# Side-chain replacements in a minibinder against an antitoxin

The target was a protein annotated as an antitoxin, possibly a single domain of it. Its binding site lay mostly along helices and mixed hydrophobic, polar and charged side chains.

Target sequence: MYDKSLVFEILSQVENSIQITLKRFEVVDDVDYFTNTSIGMEKLDSICMQLIAIGESLKNIDKITNKELLEKYPQIDWKGAKGMRDIISHHYFDIDAKEIYDVCDTKLESLLETIKLIKQEL

The starting design was a helical minibinder of 84 residues: SQSPEEFFRKLRAFLPRLPKLVAALRENGFSDEEVARMAYFSLRNFLIMQAEEILGDDARRAVRRRRERRRARGEDDDDADASF

All structures and binding effects described here were predicted by computation, and none was measured in a laboratory. Each variant was built from, and compared with, the best design up to that point, called the working design. Replacements were always in the binder, and target residues are identified as such.

## Alanine 24 to arginine, phenylalanine 30 to glutamine

Ala24, in the binder's first helix, rested against target Leu6. Phe30, in the following loop, lay across target Asn60, Lys63 and Ile64. Replacing both was predicted to be strongly deleterious, and the starting design stayed.

No reliable bound arrangement emerged. Putting polar groups into two nonpolar contacts probably spoiled their packing, although either replacement could have been responsible.

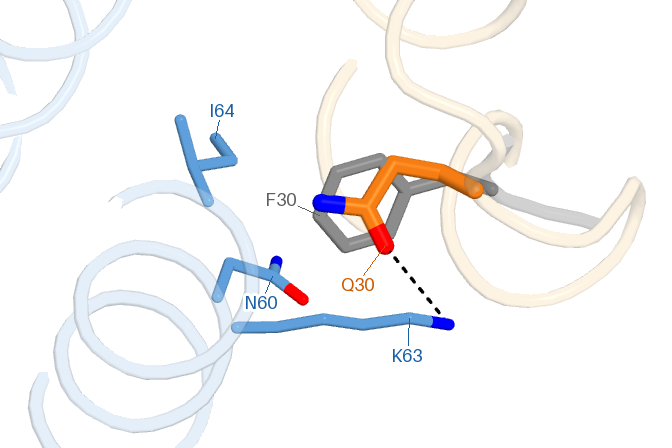
Phenylalanine 30 to glutamine beside target Asn60, Lys63 and Ile64, with the old side chain gray, the new one orange and target residues blue. Each close-up shows one of several predicted models, with close polar atoms joined by dashes; the text goes by what most predictions agree on, which may be fewer bonds.

## Asparagine 28 to isoleucine, phenylalanine 30 to tryptophan

Asn28, in the first helix, also touched target Leu6, while Phe30 covered the patch around target Ile64. The predicted effect was strongly deleterious, so neither replacement was kept.

The binder could not be placed with confidence. Both new residues were hydrophobic, which suggested that shape mattered too: the larger ring or the branched isoleucine may have fitted poorly.

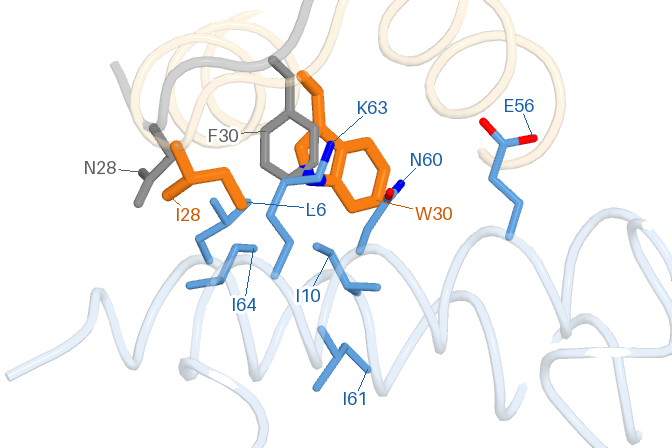
Asparagine 28 to isoleucine and phenylalanine 30 to tryptophan, overlaid on the earlier pose near target Leu6, Asn60, Lys63 and Ile64.

## Alanine 24 to valine, glutamate 34 to aspartate

Ala24 contacted target Leu6, and Glu34, in the second helix, formed a salt bridge with target Lys63. This variant was predicted to be severely deleterious and was dropped.

Its position on the target was uncertain. Aspartate kept the charge but was one carbon shorter and perhaps could not reach the lysine; alternatively, valine may have crowded the leucine.

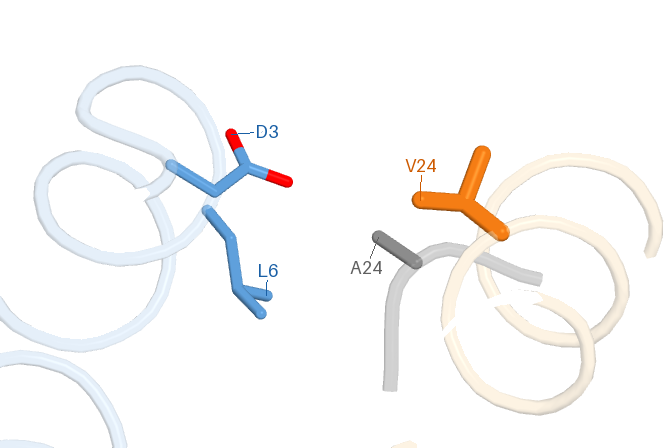
Alanine 24 to valine, overlaid on the earlier pose near target Asp3 and Leu6.

## Glutamate 33 to aspartate, arginine 60 to glutamate

Glu33, in the second helix, had no stable target contact, while Arg60, in a loop, sat near the similarly charged target Lys23. The prediction was neutral, leaving the working design unchanged.

Neither new residue engaged the target. Reversing the charge removed a possible repulsion but produced no salt bridge.

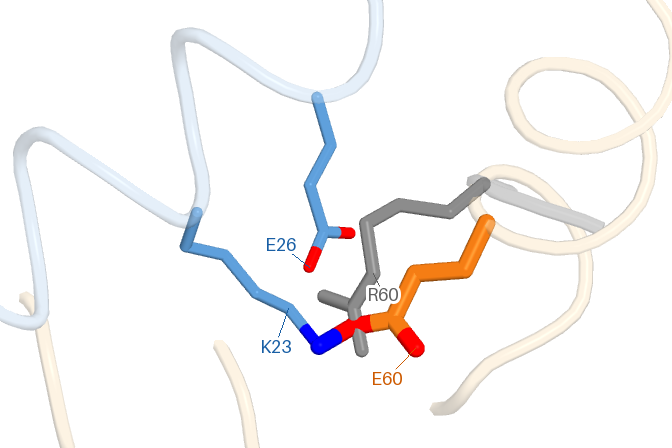
Arginine 60 to glutamate, with target Lys23 and Glu26.

## Phenylalanine 30 to tyrosine, asparagine 45 to glutamate

Phe30 lay on the patch around target Ile64. Asn45, in the second helix, hydrogen-bonded to target Ser17 and Gln50 and touched target Ile20. Together the replacements were predicted to be strongly deleterious and were discarded.

There was no dependable pose to inspect. Glutamate, lacking asparagine's hydrogen-bond donor, may have disrupted the polar contacts, or tyrosine's hydroxyl may have been hard to accommodate.

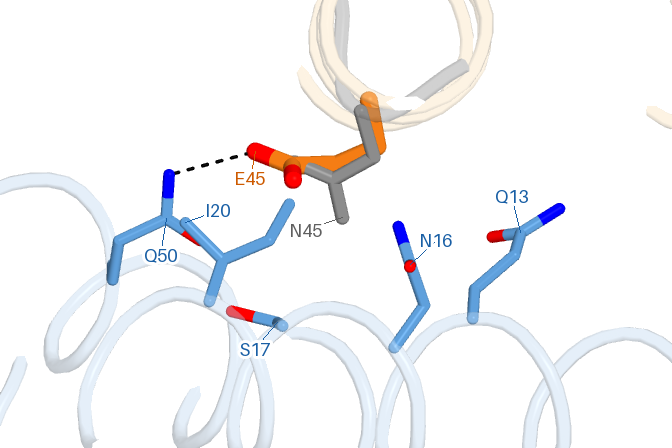
Asparagine 45 to glutamate among target Gln13, Asn16, Ser17, Ile20 and Gln50.

## Methionine 38 to glutamine, serine 42 to alanine

In the second helix, Met38 leaned on target Ile10 and Ser57, and Ser42 grazed target Gln13. The pair was predicted to be beneficial and entered the working design.

Gln38 still touched target Ile10 and added hydrogen bonds to target Ser57 and Asn60, while Ala42 settled against target Gln13. Binder Arg60 no longer lay close to target Lys23. Glutamine probably suited this partly polar surface by offering methionine's reach with an amide tip, though its contribution was not isolated.

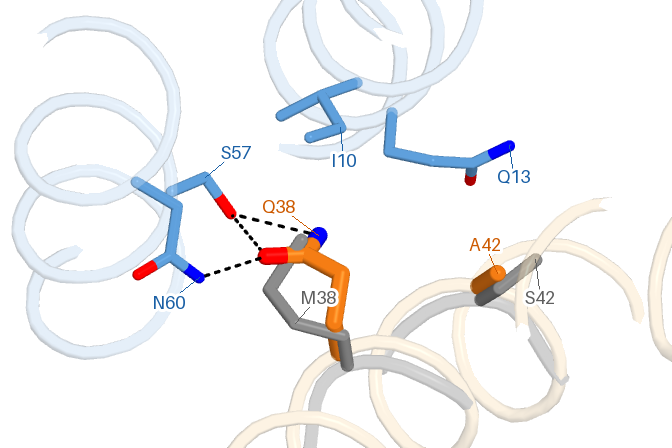
Methionine 38 to glutamine and serine 42 to alanine, with target Ile10, Gln13, Ser57 and Asn60.

## Glutamate 33 to aspartate, aspartate 81 to alanine

Neither Glu33 nor Asp81, in the fourth helix, had a lasting target contact. Their replacement was predicted to be neutral and was not adopted. The new residues also stayed clear of the target, which likely explained the result.

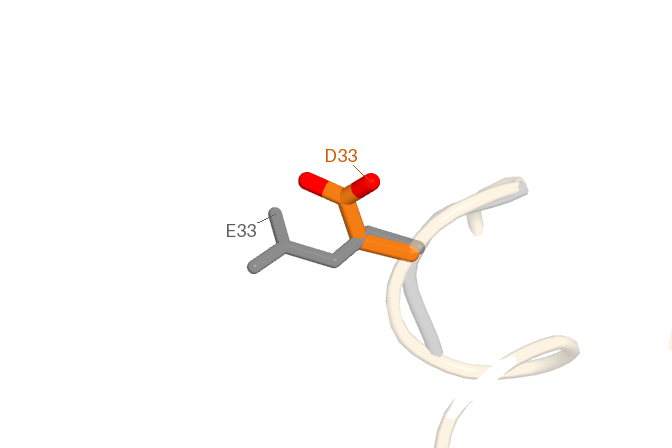
Glutamate 33 to aspartate, with no target residue near enough to draw.

## Phenylalanine 8 to arginine, arginine 60 to glutamine

Phe8, in the first helix, made no consistent target contact, and by now neither did Arg60. A beneficial effect was predicted, and both replacements were carried forward.

Arg8 found no partner, and Gln60 only brushed target Lys23. These contacts did not explain the gain.

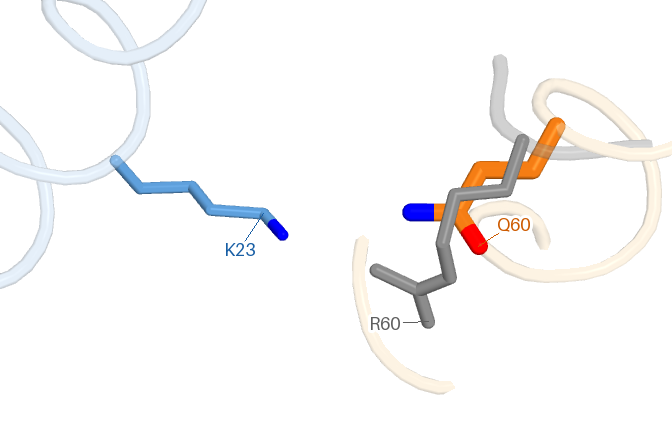
Arginine 60 to glutamine near target Lys23, with the old binder overlaid on the new pose.

## Proline 16 to alanine, alanine 42 to asparagine

Pro16, in the first helix, had no regular partner, whereas Ala42 touched target Gln13. This variant came out neutral in the prediction and was set aside.

Ala16 stayed out of contact, and Asn42 rested against the same glutamine. Position 42 apparently had room for an amide without profiting from it.

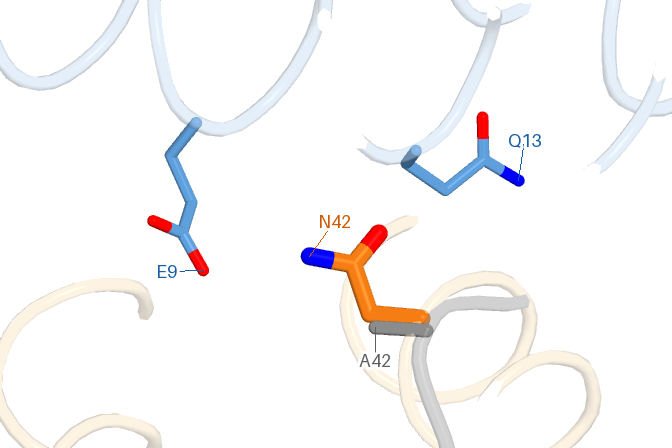
Alanine 42 to asparagine beside target Glu9 and Gln13.

## Glutamine 38 to serine, asparagine 45 to threonine

Gln38 contacted target Ile10, Ser57 and Asn60, and Asn45 contacted target Ser17, Ile20 and Gln50. Shortening both was predicted to be strongly deleterious, so the amides stayed.

Ser38 held only the hydrogen bond to target Asn60. Thr45 bonded to target Ser17 and touched target Asn16 but lost its other partners. Binder Arg44 gained packing against target Met49. The short hydroxyl side chains probably could not span the groups that the amides had linked.

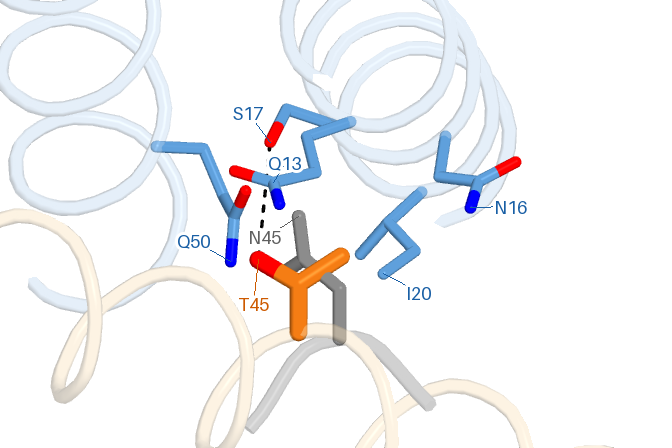
Asparagine 45 to threonine among target Gln13, Asn16, Ser17, Ile20 and Gln50.

## Phenylalanine 41 to isoleucine, glutamate 52 to phenylalanine, aspartate 57 to glutamate, arginine 61 to aspartate

In the second helix, Phe41 lay against target Ala53 and Glu56, and Glu52 formed a salt bridge with target Arg24. The loop residues Asp57 and Arg61 had no stable contacts. Predicted to be beneficial, this variant became the working design.

The binder shifted. Ile41 kept the contact with target Ala53, and Phe52 spread across target Ile20, Lys23 and Arg24. Glu57 skimmed target Lys23, and Asp61 remained free. Binder Asn45 gained hydrogen bonds to the side chain and backbone of target Gln13 and touched target Asn16, which binder Met49 released.

Lysine and arginine have long hydrocarbon stems, so covering them with a ring may have outweighed the lost salt bridge. No single replacement could be credited, however.

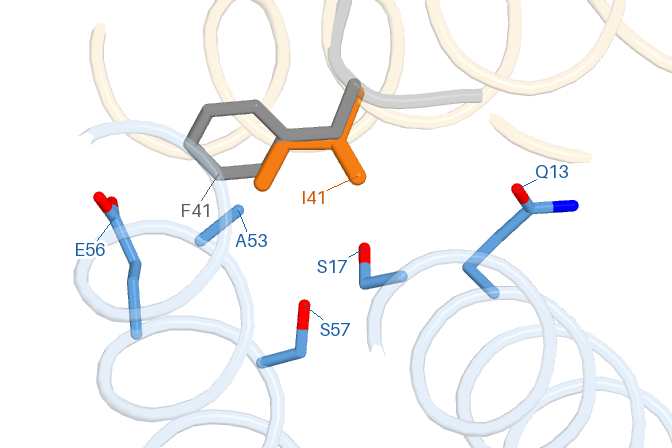
Phenylalanine 41 to isoleucine, with target Gln13, Ser17, Ala53, Glu56 and Ser57.

## Alanine 24 to leucine, arginine 37 to methionine, phenylalanine 52 to leucine, glutamine 60 to asparagine

Ala24 touched target Leu6, and Arg37, in the second helix, formed a salt bridge with target Glu56 near target Arg85. Phe52 covered target Ile20, Lys23 and Arg24, while Gln60 now grazed target Gln19. The combination was predicted to be deleterious and was not kept.

Leu24 and Met37 preserved their packing, but the salt bridge vanished, and Leu52 scarcely reached target Lys23. In the binder's third helix, Ala62 and Arg66 left target Glu26. These losses seemingly outweighed gains that included a hydrogen bond from Asn60 to target Gln19 and a salt bridge from Glu57 to target Lys23.

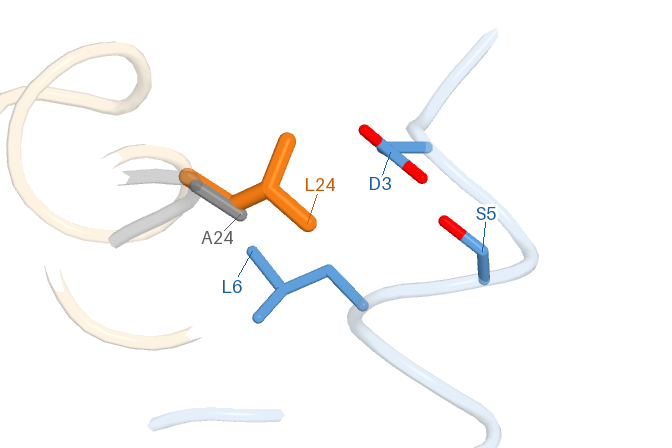
Alanine 24 to leucine near target Asp3, Ser5 and Leu6.

## Glutamate 34 to tyrosine, isoleucine 41 to valine

Glu34 paired with target Lys63, and Ile41 sat against target Ala53. The computed effect was deleterious, and the working design stood.

Tyr34 traded the salt bridge for packing against target Glu56 and Asn60, hydrogen-bonding to the latter. Val41 only brushed target Gln13 and Ser17. Despite some new contacts elsewhere, binder Gln38 lost target Ile10 and Asn60. Tyrosine may have displaced that glutamine, or valine may have been too short.

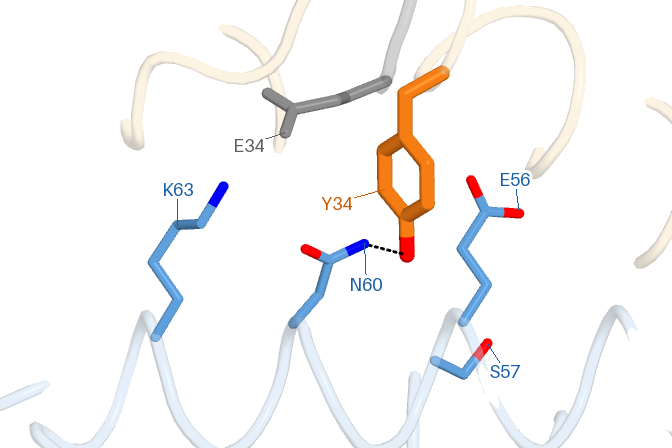
Glutamate 34 to tyrosine, with target Glu56, Ser57, Asn60 and Lys63.

## Serine 3 to threonine, tyrosine 40 to phenylalanine

Ser3, near the amino terminus, and Tyr40, in the second helix, both lacked persistent target contacts. The variant was predicted to be neutral and went no further.

Neither new residue joined the interface. Binder Ile48 and Ala59 gained contacts with target Arg24 and Lys23, respectively, to no evident advantage.

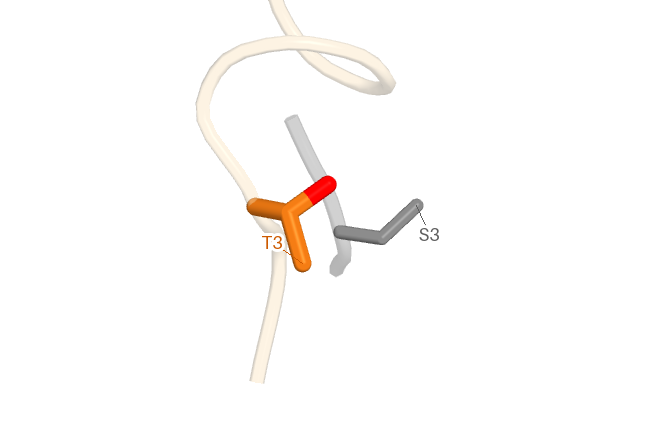
Serine 3 to threonine, with no target residue close enough to show.

## Leucine 25 to phenylalanine, phenylalanine 30 to leucine, arginine 44 to threonine, glutamine 60 to threonine

Leu25, in the first helix, touched target Leu6, and Phe30 covered target Asn60, Lys63 and Ile64. Arg44 grazed target Met49 and Gln50, as Gln60 did target Gln19. The net prediction was neutral, and nothing was carried forward.

Phe25 reached both Leu6 and Ile10 of the target, while Leu30 retained target Asn60 and Ile64. The threonines made little or no contact, and binder Gln38 lost target Ile10. An aromatic ring thus seemed dispensable at position 30, although Phe25 may have compensated.

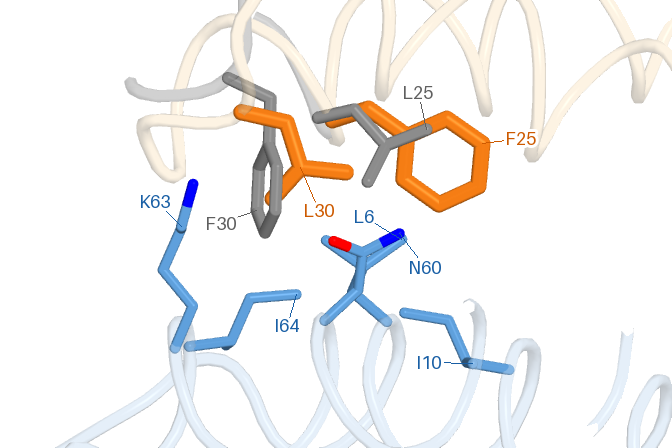
Leucine 25 to phenylalanine and phenylalanine 30 to leucine, with target Leu6, Ile10, Asn60, Lys63 and Ile64.

## Tyrosine 40 to phenylalanine, isoleucine 48 to threonine

Tyr40 had no stable partner, while Ile48, further along the second helix, touched target Ile20. These replacements were predicted to be neutral and were left out.

Phe40 stayed free, and Thr48 kept the contact, perhaps because its branched shape and methyl group sufficed.

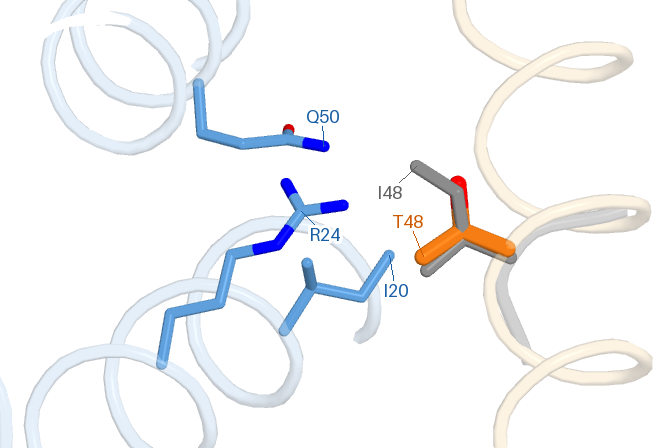
Isoleucine 48 to threonine near target Ile20, Arg24 and Gln50.

## Phenylalanine 52 to tryptophan, alanine 62 to asparagine

Phe52 lay over target Ile20, Lys23 and Arg24, and Ala62, in the third helix, met target Leu22 and Glu26. A deleterious effect was predicted, and the variant was dropped.

The binder moved, Trp52 lost target Arg24, and Asn62 made no lasting contact. Binder Val63 also left target Leu22 and Glu109. Extra bulk at either position may have pushed this region out of register.

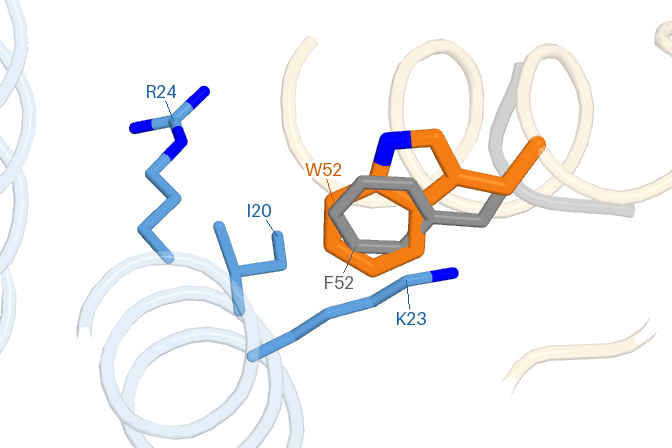
Phenylalanine 52 to tryptophan beside target Ile20, Lys23 and Arg24.

## The final design and what the predictions favored

The best design overall carried Arg8, Gln38, Ile41, Ala42, Phe52, Glu57, Gln60 and Asp61. Together these replacements were predicted to be strongly beneficial relative to the start, and the interface was modelled with confidence.

Final sequence: SQSPEEFRRKLRAFLPRLPKLVAALRENGFSDEEVARQAYIALRNFLIMQAFEILGEDAQDAVRRRRERRRARGEDDDDADASF

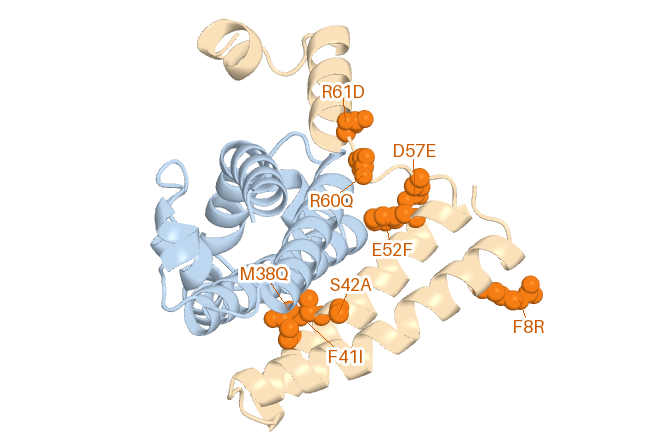
The final complex, with the target pale blue, the binder pale orange and side chains that differ from the start as orange spheres.

The predictions favored a second helix with amides at positions 38 and 45: glutamine toward target Ser57 and Asn60, and asparagine toward target Gln13, Ser17 and Gln50. Around these they favored isoleucine at 41, phenylalanine at 52 over target Ile20, and salt bridges from Glu34 and Arg37 to target Lys63 and Glu56. Positions 42 and 48 tolerated modest polar residues.

On one flank, the favored arrangement placed Ala24, a hydrophobic residue at 25 and Asn28 against target Leu6, with phenylalanine or possibly leucine at 30 against target Ile64. On the other, Ala62 and Val63 met target Leu22, and third-helix arginines paired with target Glu26, Asp29, Asp105 and Glu109, although those arginines were never varied.

The predictions disfavored variants that enlarged Ala24 or Ala62, put glutamine, tyrosine or tryptophan at 30, replaced Glu34, Arg37 or Asn45, shortened Gln38 or Ile41, or exchanged Phe52 for leucine or tryptophan. Because replacements always came in groups, each of these preferences remained an inference.